Client: The target is the head-tail joining protein from Nitrospirillum: MPDVFDVALDALYADPNMACDGVYTPDGGAPVAVRVVWAQPDRDFSSSNGGGVTARATIARIRTSELPAAARGAALVVDGVPYQVDKPTQPGKRRREWHLELSPL

My starting minibinder is: DNFERSRFNLVKYEIPTGNATLILFPPEDGGGDLHLFITLKKDVDIKKFAKSIIKNFKKAGIDVDEKSIIIDEKNRTIEFDANAPKPQ

A model of the two together, with the target as the first chain:
Amino acid sequence: MPDVFDVALDALYADPNMACDGVYTPDGGAPVAVRVVWAQPDRDFSSSNGGGVTARATIARIRTSELPAAARGAALVVDGVPYQVDKPTQPGKRRREWHLELSPL
Amino acid sequence: DNFERSRFNLVKYEIPTGNATLILFPPEDGGGDLHLFITLKKDVDIKKFAKSIIKNFKKAGIDVDEKSIIIDEKNRTIEFDANAPKPQ
Repeated sequence: MPDVFDVALDALYADPNMACDGVYTPDGGAPVAVRVVWAQPDRDFSSSNGGGVTARATIARIRTSELPAAARGAALVVDGVPYQVDKPTQPGKRRREWHLELSPL
Repeated sequence: DNFERSRFNLVKYEIPTGNATLILFPPEDGGGDLHLFITLKKDVDIKKFAKSIIKNFKKAGIDVDEKSIIIDEKNRTIEFDANAPKPQ
């Protein structure tokens, strides 16, 4: 049963300022159109420029209502940029979203 | 400690244009009060963004408290309170 948080979340994902179009393709499966909240980790640290270690994961979020299952090895194209899914997780009690750790293709 | 452990649920989103925080109080049964706080990065029309988000909330049936809307162009933030009553 959707609650007020699910309704608000759906409204956020619908907004082009919050989310963008993506295509999730399971390994060996058919592509699925999804809305994606996507950002790379911020590199804002004025002192330590360790570089390579901190430029690791790009995280994409996709609502479970659009993507009931996710697995390592799937492809995700976000705003025209191709990625591979390295680690899917569903944080939180209600598992409203997939968090997809991505690597560039 | 006056806070209950489930007084609110907080979810933070990193988004292409900044970040957004959604807070729900209390998190019950599809209804309740919520607060949205958004910090925007450079090159984003803050007024247009706010108008778009608020329109989408209203379209979803969320009652936005018009008096609570704060758009801070200097600090590049948008925030407002809203209520989503339980569907009949």

Consultant: Every structure and outcome here is predicted, not measured.

Client: The first trial is Y13S/L34A. Binder strand residue Y13 packs against target L9, R61 and E97, and L34 against target A8. Is the variant or the parent sequence predicted to bind more tightly?

Consultant: The parent sequence. The variant has no reliable pose. Both mutations shrink side chains, probably removing packing, but their effects can't be separated.

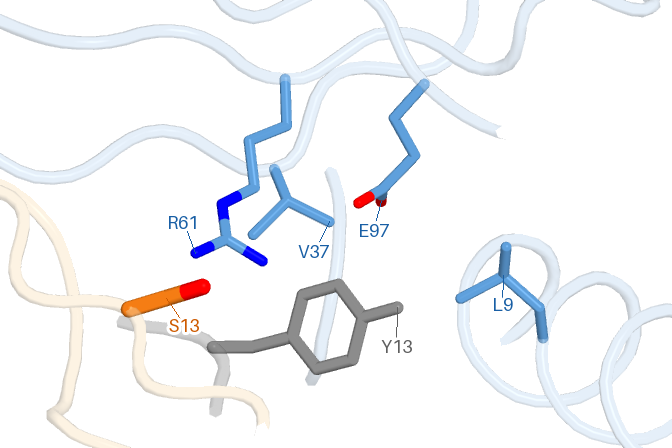
Y13S overlaid on the earlier pose near target L9, R61 and E97, with the old side chain gray, the new orange and target residues blue. In every panel, a dashed line is a polar contact in that particular model; the discussion ignores those that don't recur across predictions.

Client: How does F49L fare? F49, in the binder's second helix, rests on target N17.

Consultant: Worse, by prediction, with no dependable pose. Leucine may not replace the ring's broad surface.

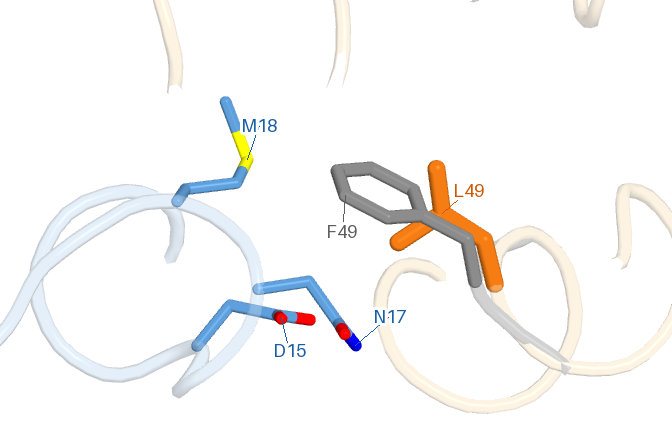
F49L near target D15, N17 and M18.

Client: Is I62F worth it? This binder loop residue touches target V7 and A8.

Consultant: Probably, yes: a large gain is predicted. F62 keeps those contacts and adds target V4, so the ring seems to cover this hydrophobic helix face better. I62F joins the parent sequence.

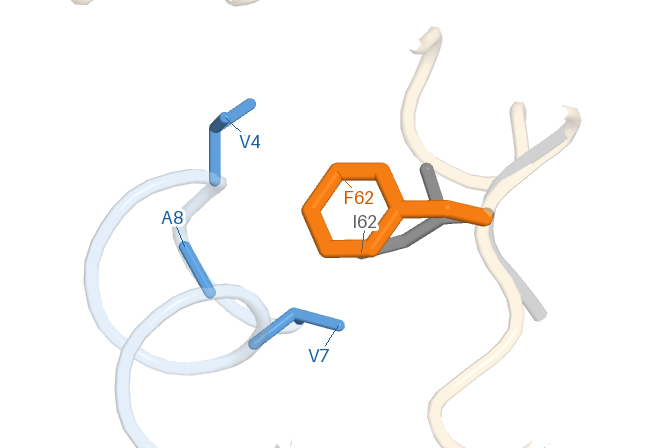
I62F near target V4, V7 and A8.

Client: Take V11E/A84F. Binder strand residue V11 contacts target F5, and loop residue A84 target V4. Which sequence should bind better?

Consultant: The parent sequence. F84 reaches target P2, V4 and V7, but the pose shifts and E11 leaves F5, only grazing target K93. That may outweigh the added packing, though neither mutation is isolated.

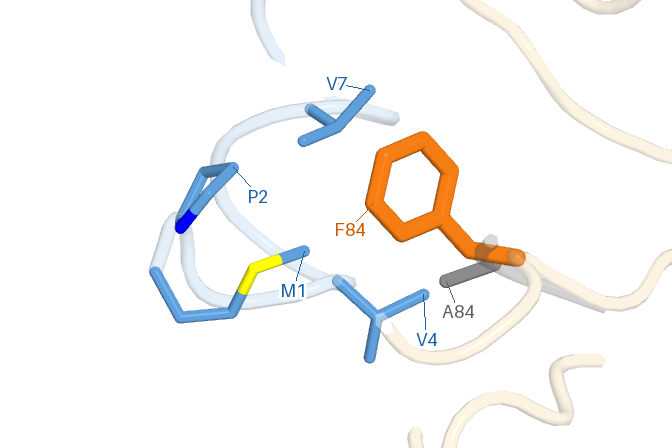
A84F near target P2, V4 and V7.

Client: How does A84F/P87Q do? Binder A84 touches target V4, and P87, near the binder's end, target M1.

Consultant: About equally, in the prediction. F84 packs on target V4 and V7, while Q87 makes no lasting contact and binder L22 loses target F5 and A8. Gains and losses may cancel.

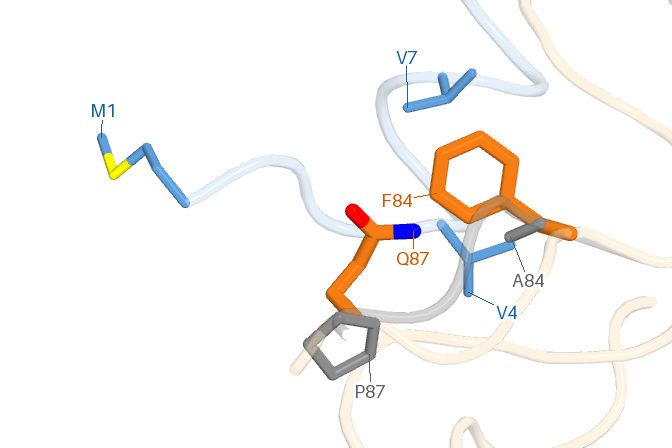
A84F/P87Q near target M1, V4 and V7.

Client: Is P26A/A84F worthwhile? Binder P26, in the second strand, has no stable target contact; A84 touches target V4.

Consultant: Probably; binding is predicted to improve. The pose shifts, with A26 on target F5, F84 on target P2 and V7, and binder Y13 gaining target F5, L9 and R96. Removing proline may let the strand settle, but neither mutation earns sole credit. Both carry forward.

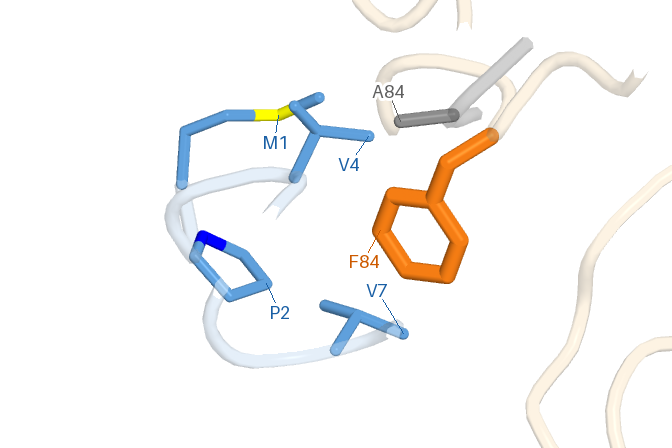
A84F near target P2, V4 and V7.

Client: Compare P16Y with the parent sequence. Binder P16, in the first strand, makes a backbone hydrogen bond with target Q40. Which is predicted to bind more tightly?

Consultant: Neither; they look equivalent. Y16 loses that bond and only brushes target W38, Q40, R61 and nearby residues. Its ring apparently finds little to grip.

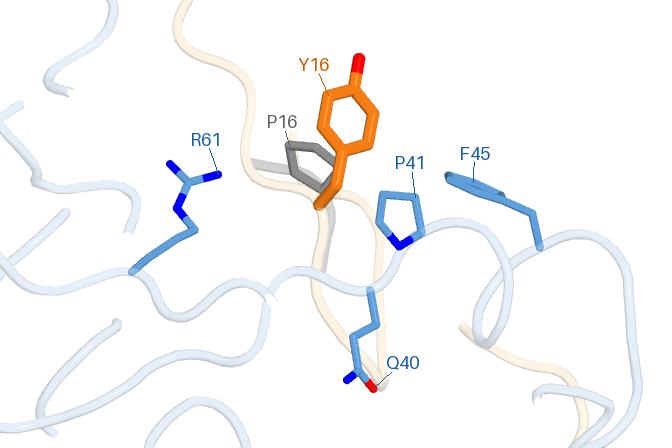
P16Y near target Q40, P41, F45 and R61.

Client: How does T17I fare? This binder loop threonine lies against target M18 and V37.

Consultant: Far worse, by prediction. I17 keeps both and adds target L12, but binder Y13 loses target L9, R96 and its hydrogen bond to E97. The bulkier, nonpolar side chain may displace the adjoining strand.

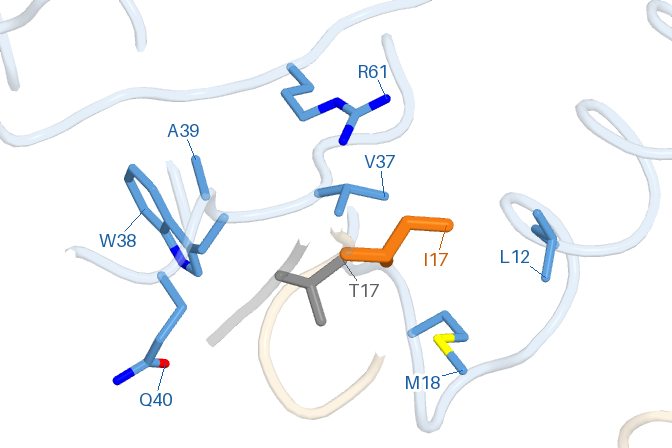
T17I near target L12, M18 and V37.

Client: Is F62G/F84D worth it? Binder F62 covers target V4, V7 and A8, and F84 target P2 and V7.

Consultant: Probably not; predicted binding falls sharply. The pose shifts, G62 scarcely reaches target V7, and D84 hydrogen-bonds to the backbone of target V4. That bond seems a poor exchange for both rings on a hydrophobic patch.

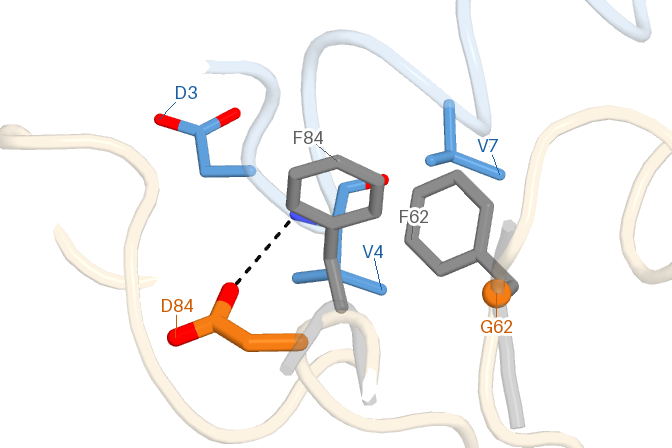
F62G/F84D near target D3, V4 and V7, with the old binder overlaid on the new pose.

Client: Consider T17S/L34F. Binder T17 touches target M18 and V37; L34, in the third strand, touches target F5. Which sequence should bind better?

Consultant: The parent sequence, by far. S17 only skims its neighbours, F34 packs on target V4 instead, and binder P16 loses its bond to target Q40. The missing methyl, the added ring or both could be responsible.

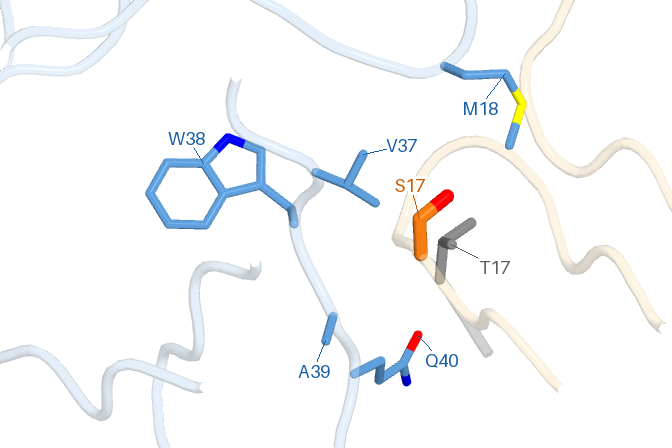
T17S near target M18, V37 and W38.

Client: How does L24I do? Binder L24, in the second strand, sits on target F5.

Consultant: Much worse, in the prediction. I24 still touches F5, but binder V11 loses it, and Y13 loses target L9 and R96. Branching nearer the backbone may upset the surrounding fit.

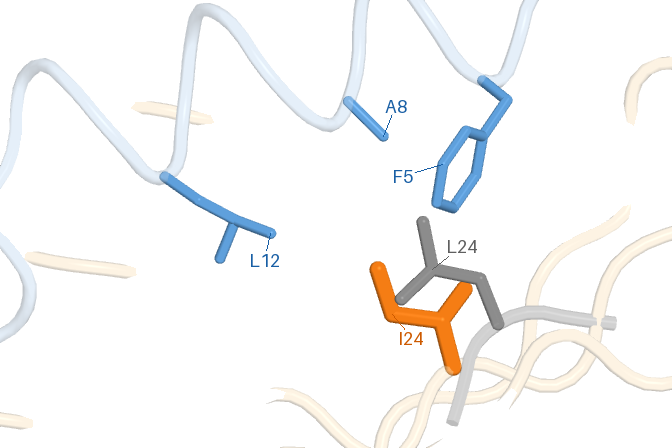
L24I near target F5, A8 and L12.

Client: Is G32Y worthwhile? This binder loop glycine just grazes target V4.

Consultant: Probably not; binding is predicted to fall. Y32 packs on V4, but the pose shifts and binder Y13 loses target F5, L9 and R96. The loop may need glycine's flexibility or small size.

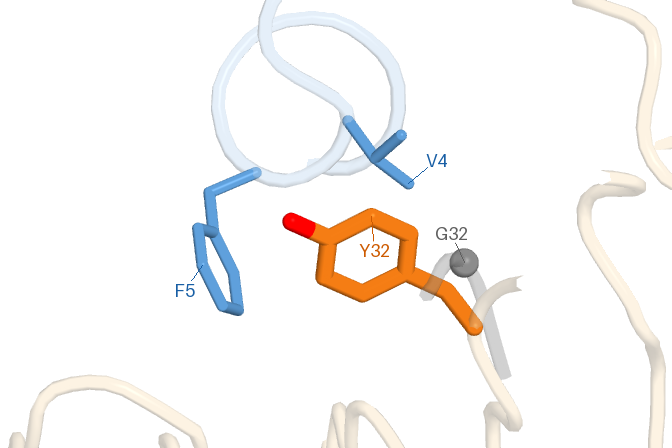
G32Y near target V4 and F5, with the old binder overlaid on the new pose.

Client: Now L24W, replacing the binder leucine on target F5. Which sequence is predicted to bind more tightly?

Consultant: The parent sequence, by a wide margin. W24 reaches target F5, A8 and L9, yet binder Y13 loses target F5 and R96, and the bond to target Q40 goes. Together with L24I, this suggests the site suits leucine's particular shape.

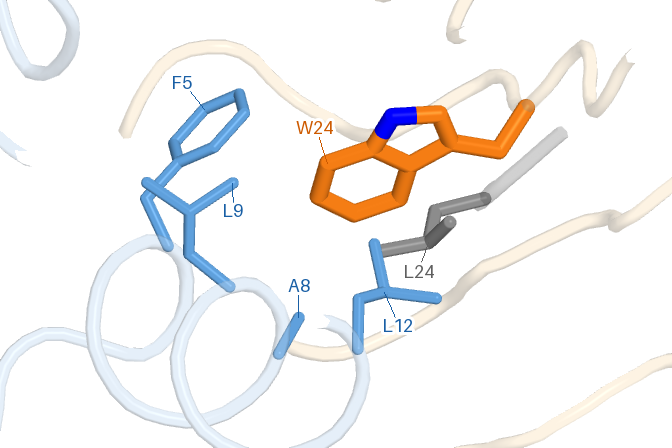
L24W near target F5, A8, L9 and L12.

Client: How does V11E fare alone? Binder V11 packs on target F5.

Consultant: Better, by prediction, so it joins the parent sequence. E11 still packs on F5, and the contacts don't explain the gain. Its earlier pairing with A84F lost in a background retaining P26, so context may matter.

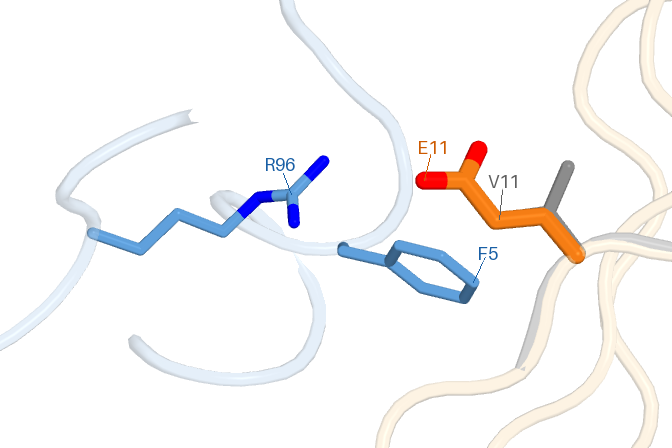
V11E near target F5 and R96.

Client: Is F3Y worth it? F3, in the binder's first helix, has no consistent target contact.

Consultant: Not for binding; no change is expected. Y3 also makes none, so its hydroxyl presumably has no target partner.

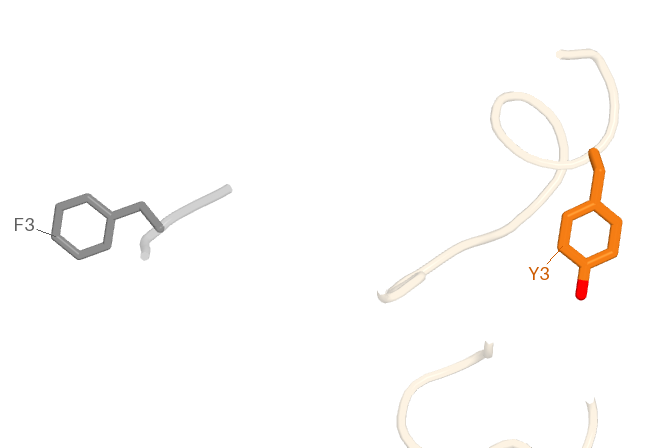
F3Y, with the old binder overlaid on the new pose and no target residue close enough to draw.

Client: Take P16Y/F25K. Binder P16 bonds to target Q40 through the backbone, and strand residue F25 brushes target F5. Which sequence should bind better?

Consultant: Neither; they look alike. Y16 keeps the backbone bond this time, and K25 likewise just brushes F5. Neither side chain seems central to the interface.

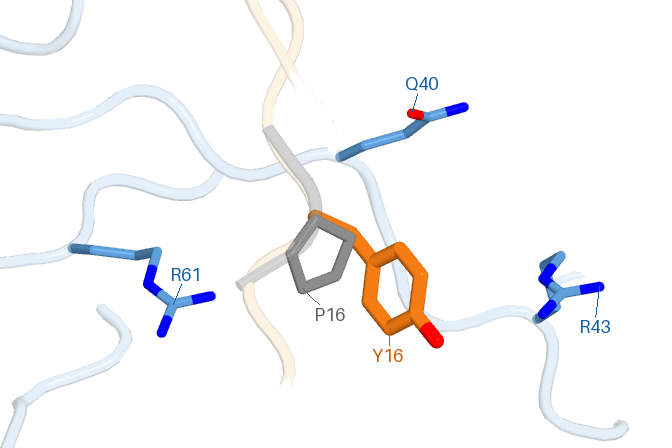
P16Y near target Q40, R43 and R61.

Client: How does D33P do? Binder D33, in the third strand, hardly touches target V4.

Consultant: Far worse, in the prediction. P33 has no lasting contact. Binder E11 gains a salt bridge to target R96, but binder I15, P16 and T17 lose target R61, Q40 and V37 respectively. Proline lacks a backbone NH and may distort the sheet.

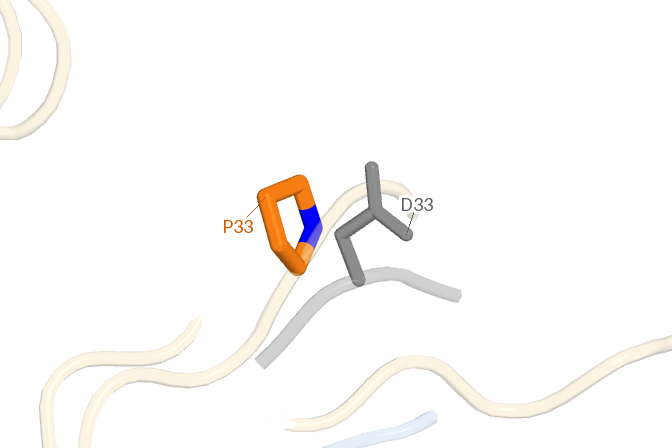
D33P, with no target residue close enough to draw.

Client: Which design is best overall?

Consultant: The one carrying V11E/P26A/I62F/A84F, with a confidently modelled interface and far better predicted binding than the start: DNFERSRFNLEKYEIPTGNATLILFAPEDGGGDLHLFITLKKDVDIKKFAKSIIKNFKKAGFDVDEKSIIIDEKNRTIEFDANFPKPQ

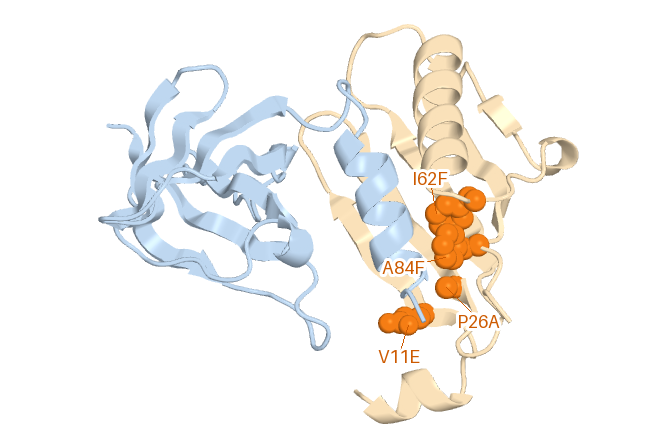
The final complex, with the target pale blue, the binder pale orange and side chains differing from the start as orange spheres.

Client: What does this target want from a binder?

Consultant: The predictions favor hydrophobic cover along the target's helix from V4 to L12. Phenylalanine at binder 62 gives the clearest gain, alongside L22, L24, L34 and F57; F84 and A26 help as a pair. Binder Y13 spans target F5, L9, R96 and E97, and losing some of those contacts accompanies many setbacks.

Elsewhere, they favor glutamate at binder 11 in this background, threonine at 17 and phenylalanine at 49, against target N17 and M18. Binder S52 and N56 hydrogen-bond to target D15, and the backbone at 16 and 18 pairs with target Q40 and W38, though these bonds' value isn't isolated.

Binder positions 3, 16 and 25 tolerate the mutations tried. The predictions argue against removing the rings at 62 and 84 together, isoleucine at 17, isoleucine or tryptophan at 24, tyrosine at 32 and proline at 33.